Interface mutations in a minibinder designed against a Clostridium DUF3139 protein

The target is a DUF3139 domain-containing protein from Clostridium.

Target sequence: MFDKLNKKWITKHKIVTVLIGLCFTQMAVIGYKKYQVYNNVRAYLINTKGYKAQNIKKIKVTHTYLGIILGPSSYPISVVFTDEPNALYQYAGYDKIYQLGVAGKPNEGKDFKYFEKPNVSK

Starting binder sequence: SPRDERRAALAKALAEAVVKLKASRNDPEYAYEQRVVYAEQTLTFIMDGDLDDAQTVLDGLRKLL

Structure prediction before any mutation:
């Protein structure tokens, strides 16, 4: 009786420990991938598009299970530029970054300054 | 609280938009990806409590549907 209960308790702790380890590993992998996407989008904006770093107000990289369920799984990116505070530019990709569009409003009387025309064949 | 009610309303509106998004899967792959990305961003802004940004992106998603 006692030995069976003790072995069951030890096995339960091993199972819980493995599950905790798997959760931690998954969080670390997601964090690493977010960091890579952040660097890739920043490099795209500065090096490929030639924008000044001071014009980039905020870069937000997202990961949700909603994207996994709906597919394709991704790390969506939202960018806010300092001179267009009411425009949220949406990007996607991982190694190659591309703009999907913009939400919100441009400055009064102007067009969206950082808008990229999407590929028509897509 | 008014904030909690606004968050719940945004979550409900997002859920309705996701149903429409799934029903329109026949659209070009680019347009579907854009809708999914906007839905994911809306969810994230709701969860983070950035309800103005959540509404902004949700309005963008609704225009695509």

All structures and binding effects described here come from computation, not measurement.

If the starting binder receives glutamate in place of Leu21 and valine in place of Leu43, its complex with the target is predicted to form far less readily. Leu21, in the first helix, rests against target Leu70, whereas glutamate finds no lasting partner, and binder Val18 and Arg25 also lose Leu70. In the second helix, Val43 keeps target Leu66 but gives up Thr64. Poorer nonpolar packing is a plausible cause, and the starting design remains the incumbent.

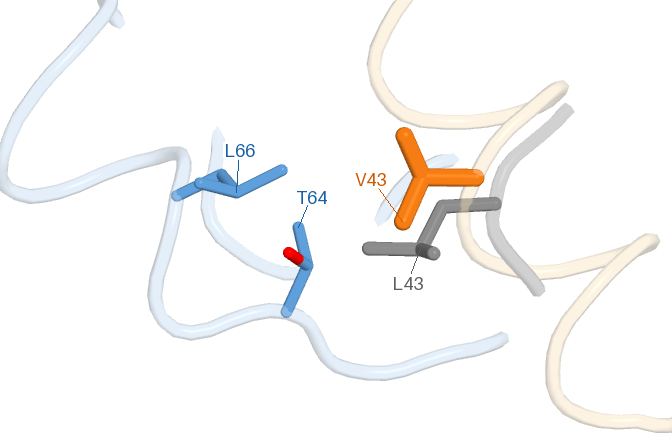
Valine in place of Leu43 beside target Thr64 and Leu66, with the old side chain gray, the new one orange and target residues blue. Here and below, any dashes link polar atoms that lie close in one sampled model; the discussion ignores those that don't recur across predictions.

In our computational screen, tryptophan in place of Arg25 with isoleucine in place of Asp53 is predicted to leave binding about unchanged. Loop residue 25 loses its hydrogen bond to the backbone of target Leu70, and residue 53, in the third helix, now only grazes target Leu88. Neither original contact appears essential, and the incumbent stays.

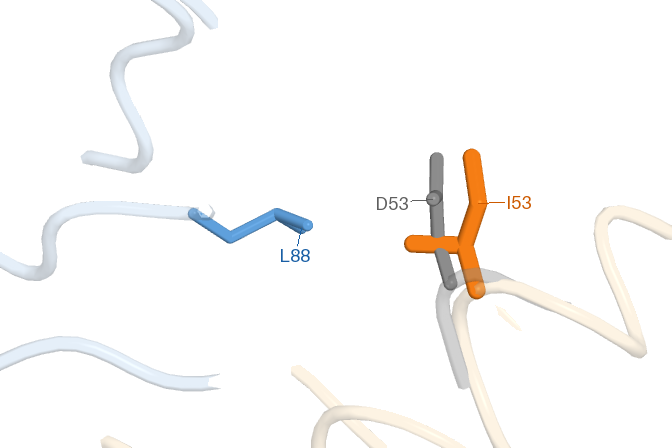
Isoleucine in place of Asp53 beside target Leu88.

Carrying lysine in place of Tyr30 and tryptophan in place of Glu33, the binder is expected to attach far less firmly. In the incumbent, these second-helix residues both lie against target Leu100, with Tyr30 hydrogen-bonding to its backbone and Glu33 to target Tyr98. The mutant cannot be placed reliably on the target, so contacts cannot apportion the loss.

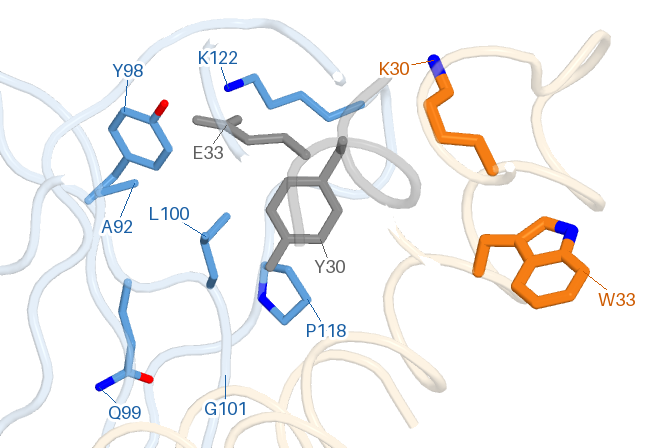
Lysine in place of Tyr30 and tryptophan in place of Glu33, overlaid on the incumbent's pose near target Tyr98, Leu100 and Pro118.

With alanine in place of Val36 and threonine in place of Gln41, the complex is predicted to form about as readily. Ala36 retains target Leu70 and adds Pro72. Thr41 loses the hydrogen bond to target Thr62 and only brushes Pro76, Ser78 and Gln90. Further contacts lapse elsewhere, leaving the tolerance largely unexplained. Neither mutation is kept.

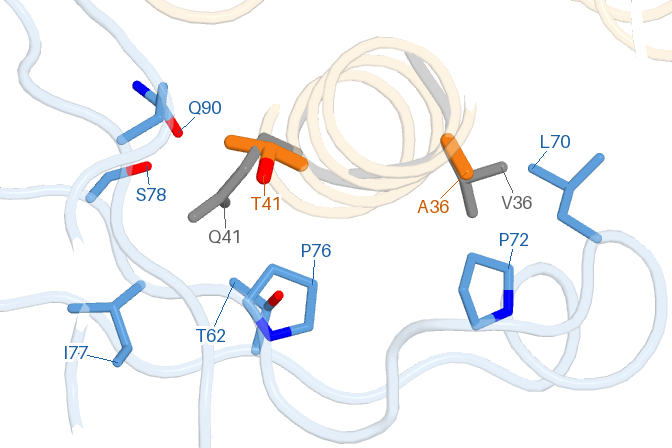
Threonine in place of Gln41 and alanine in place of Val36 near target Thr62, Leu70, Pro72 and Pro76.

Methionine in place of both Tyr32 and Gln34 is predicted to weaken binding. The original side chains hydrogen-bond to the target backbone at Leu70 and Leu100, respectively. Met34 still leans on Leu100, but Met32 has no stable contact. Methionine's side chain cannot donate a hydrogen bond, which may account for the decline.

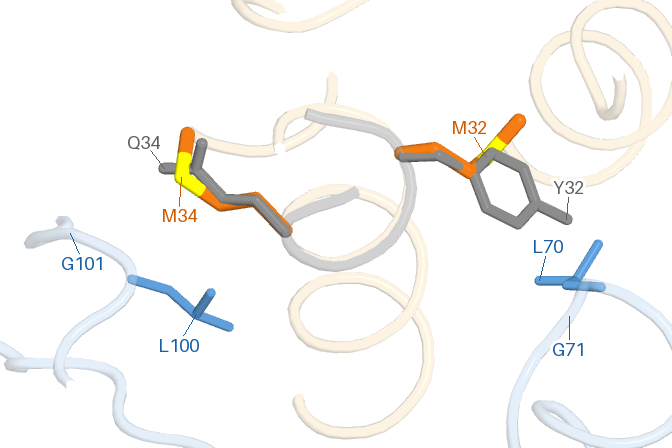
Methionine in place of Gln34 and Tyr32 near target Leu70 and Leu100.

Bearing glutamine in place of Tyr30 and tryptophan in place of Asp48, the binder is expected to attach about as firmly. Gln30 merely skims target Gln99 and Leu100, and Trp48 forfeits the salt bridge to target Lys60. Binder Asp50 takes over that lysine, perhaps compensating. The incumbent is retained.

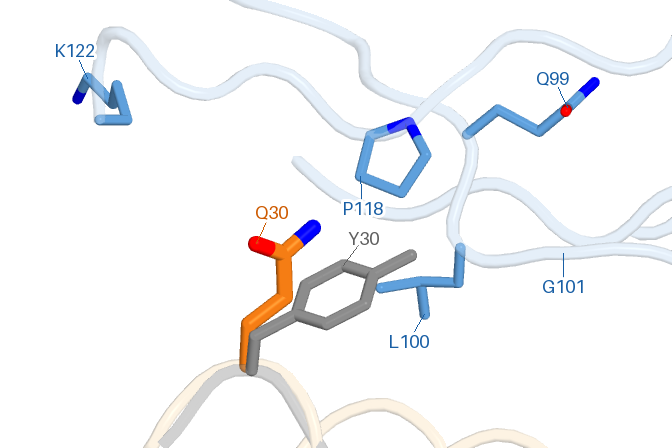
Glutamine in place of Tyr30 near target Gln99, Leu100 and Pro118.

If the binder takes valine in place of Glu40 and glutamine in place of Asp50, the complex is predicted to form less readily. Glu40, midway along the second helix, hydrogen-bonds to target Thr64, Ser74 and the Gly67 backbone. Valine offers only packing against target Thr64 and Leu66, both of which binder Leu43 loses. Loop residue 50 stays peripheral, so the missing hydrogen bonds are the likelier cause.

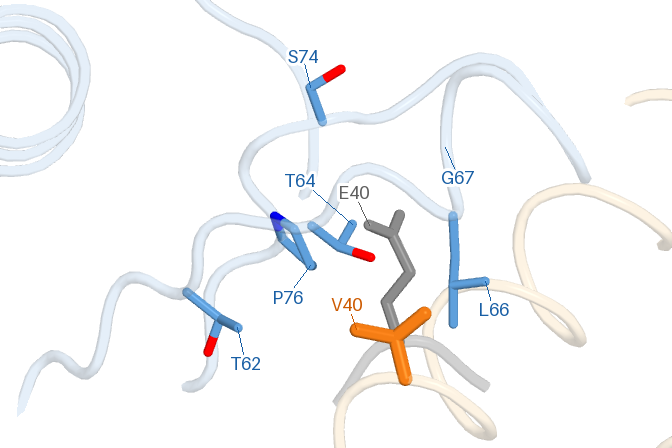
Valine in place of Glu40 near target Thr64, Leu66, Gly67 and Ser74.

In the screen, arginine in place of Gln41 with isoleucine in place of Asp50 is predicted to weaken binding greatly. Gln41 sits against target Thr62 and Pro76, where a long, charged arginine may not fit, while Asp50 lies at the fringe by target Lys58. No dependable model of the mutant complex emerges to test this reading.

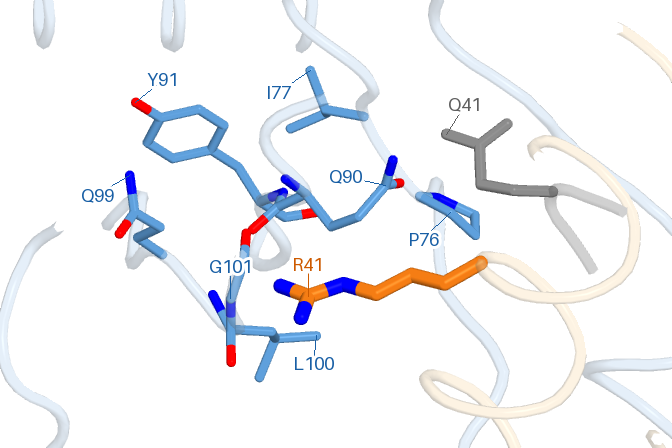
Arginine in place of Gln41, overlaid on the incumbent's pose near target Pro76, Ile77 and Gln90.

Carrying tyrosine in place of Glu33 and glutamine in place of Tyr38, the binder is expected to attach much less firmly. Glu33 normally hydrogen-bonds to target Tyr98, while Tyr38 lies against target Gln90 and bonds to the Val102 backbone. Both link the second helix to the target's strands, but the mutant's placement is too uncertain to show what replaces these links.

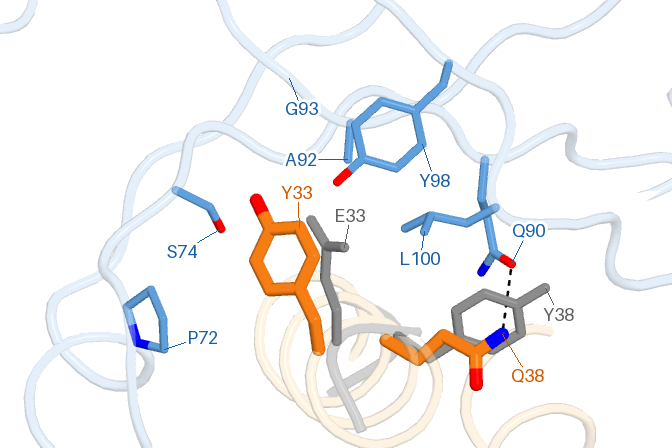
Tyrosine in place of Glu33 and glutamine in place of Tyr38, with target Gln90, Tyr98 and Leu100.

Given arginine in place of Tyr38 and tryptophan in place of Glu40, the binder is predicted to form its complex far less readily. The mutant removes the ring beside target Gln90 and puts a bulky one where glutamate bonded to target Thr64 and Ser74. Either change could be disruptive, and no trustworthy bound structure is available to separate them.

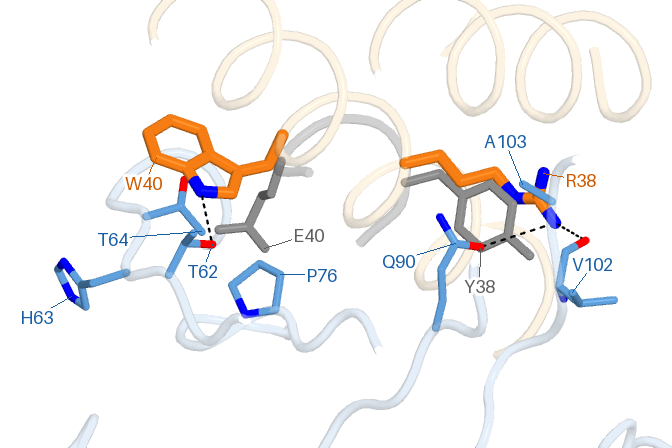
Tryptophan in place of Glu40 and arginine in place of Tyr38, with target Thr64, Pro76, Gln90 and Val102.

Asparagine in place of Gln41 with glutamate in place of Asp50 is predicted to strengthen binding greatly. Asn41, shorter by a methylene group, preserves the contacts with target Thr62 and Pro76 and adds hydrogen bonds to Ser78, Gln90 and the Ile77 backbone. The longer Glu50 forms salt bridges with target Lys58 and Lys60. Nearby, binder Phe45, Asp53 and Val57 gain target Ser78, Lys58 and Leu88, respectively. Better-matched side-chain lengths may explain the gain, although neither mutation is tested alone. This mutant becomes the incumbent.

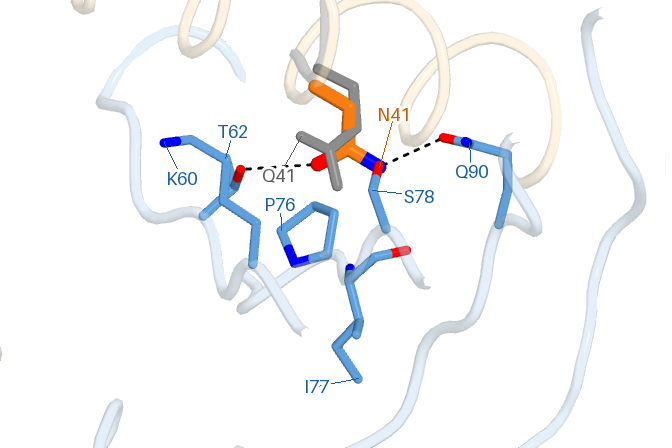
Asparagine in place of Gln41 near target Thr62, Ile77, Ser78 and Gln90.

With glutamine in place of Phe45 and glutamate in place of Asp48, the binder is expected to attach less firmly than the new incumbent. The Phe45 ring spans target Lys60, Ser78 and Leu88, whereas glutamine meets only Lys60. Glu48 preserves the salt bridge to that lysine, so suspicion falls on the lost ring. Binder Glu40, Asn41 and Glu50 also shed polar contacts.

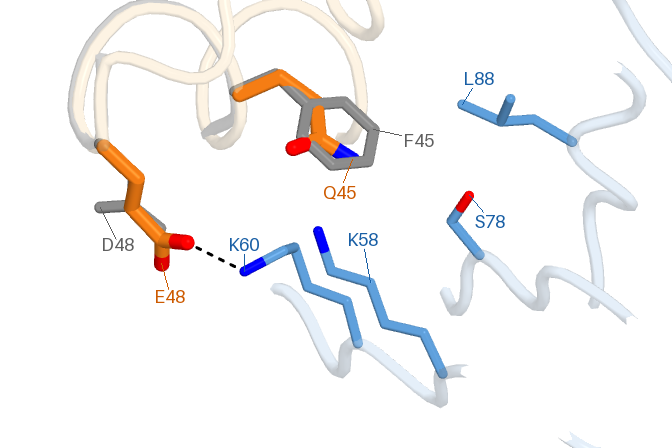
Glutamine in place of Phe45 and glutamate in place of Asp48 near target Lys58, Lys60, Ser78 and Leu88.

If the binder receives phenylalanine in place of Glu33 and glutamine in place of Glu40, the complex is predicted to form about as readily. Phe33 trades the hydrogen bond to target Tyr98 for broader packing that extends to Pro72, Ser74 and Ala92. Gln40 reproduces the glutamate's hydrogen bonds, suggesting that a charge is unnecessary there. The incumbent is unchanged.

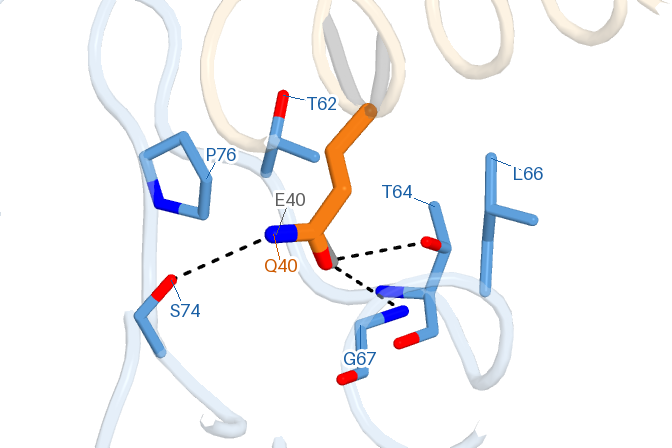
Glutamine in place of Glu40 near target Thr64, Gly67 and Ser74.

In the screen, threonine in place of Ala39 with leucine in place of Glu40 is predicted to weaken binding sharply. Residue 39 is marginal to the interface in either form. Leu40 nestles among target Thr64, Leu66, Gly67 and Pro76 without hydrogen bonds, and binder Asn41 loses its bond to target Thr62. As with valine, nonpolar packing seems a poor substitute at position 40.

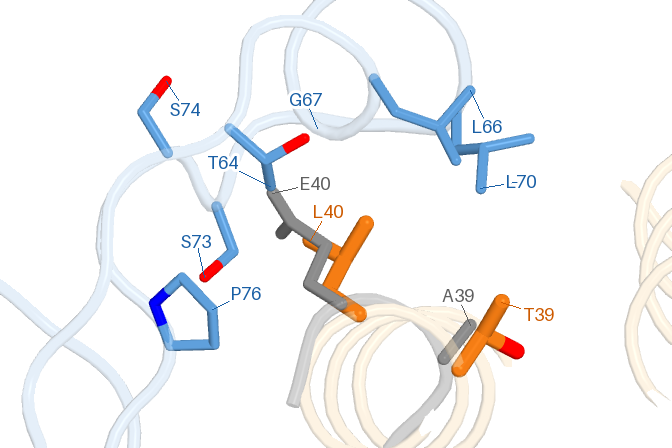
Leucine in place of Glu40 and threonine in place of Ala39 near target Thr64, Leu66, Leu70 and Pro76.

Carrying asparagine in place of Tyr30 and aspartate in place of Glu40, the binder is expected to attach less firmly. Asn30 loses target Pro118 and scarcely reaches Leu100. Asp40 bonds to target Thr64 and the backbone from Tyr65 to Gly67, but no longer to Ser74. Because an earlier mutant tolerates losing Tyr30, the shorter acid may be responsible, though the contacts do not settle this.

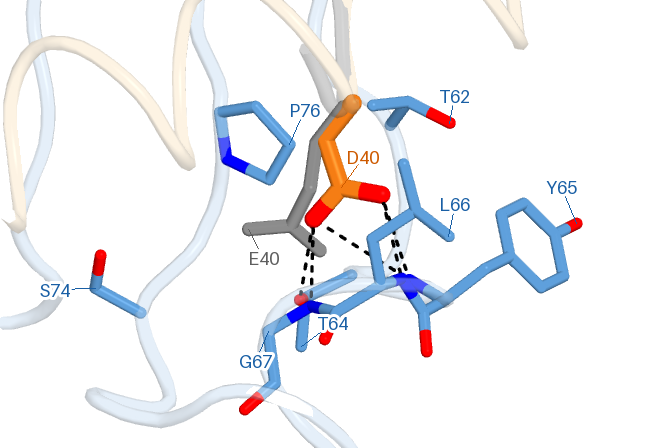
Aspartate in place of Glu40 near target Thr64, Tyr65, Leu66, Gly67 and Ser74.

With valine in place of Leu21 and glycine in place of Thr44, the complex is predicted to form more readily. Val21 maintains the nonpolar contact with target Leu70. Gly44 gives up threonine's packing against target Lys60 and Thr62 and its hydrogen bond to the latter, while binder Glu40 loses its bond to target Thr64. These losses do not explain the improvement. Both mutations are carried forward.

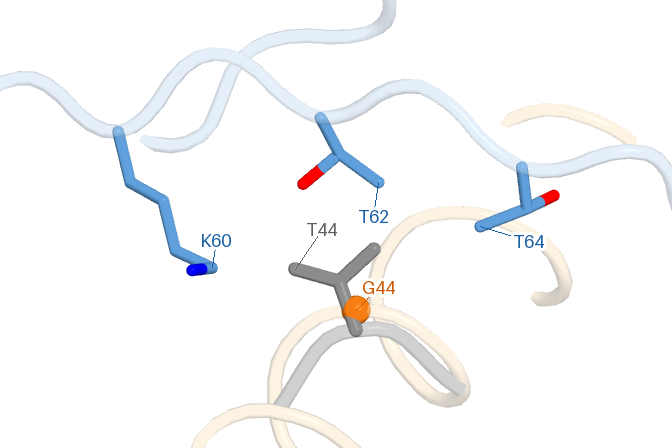
Glycine in place of Thr44 near target Lys60, Thr62 and Thr64.

The best design of the series carries Val21, Asn41, Gly44 and Glu50 and is predicted to bind far better than the starting binder.

Final binder sequence: SPRDERRAALAKALAEAVVKVKASRNDPEYAYEQRVVYAENTLGFIMDGELDDAQTVLDGLRKLL

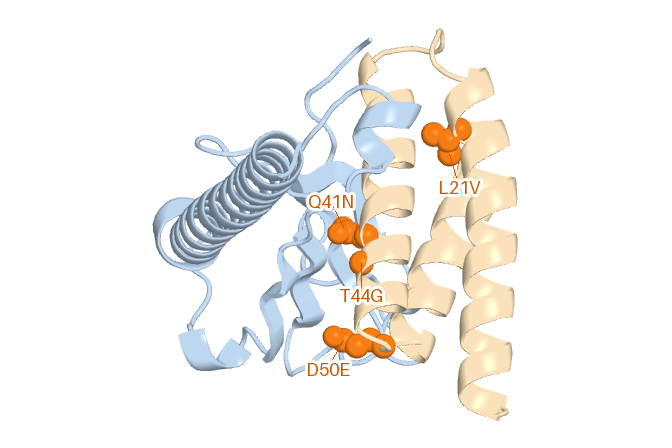
The final complex, with the target pale blue, the binder pale orange and side chains that differ from the start as orange spheres.

The predictions favor a binder whose second helix carries most of the interface, with polar side chains of suitable length at its center. Position 40 is best served by glutamate or glutamine, which reach target Ser74. Asparagine at 41, bonding to target Thr62, Ile77, Ser78 and Gln90, is favored together with glutamate at 50, which joins binder Asp48 and Asp53 opposite target Lys58 and Lys60. Around this center, the preferred designs cover target Leu70 with aliphatic residues at 18, 21 and 36, lay Phe45 against target Leu88, and bond to the target backbone through Tyr32, Gln34 and Tyr38. Position 33 accepts glutamate or phenylalanine, and glycine at 44 is favored alongside valine at 21.

The predictions disfavor mutants with nonpolar residues or aspartate at 40, arginine at 41, glutamate at 21, methionines at 32 and 34, tryptophan or tyrosine at 33, or no aromatic ring at 38 or 45. Because every mutant pairs two mutations, each single-position preference remains an inference.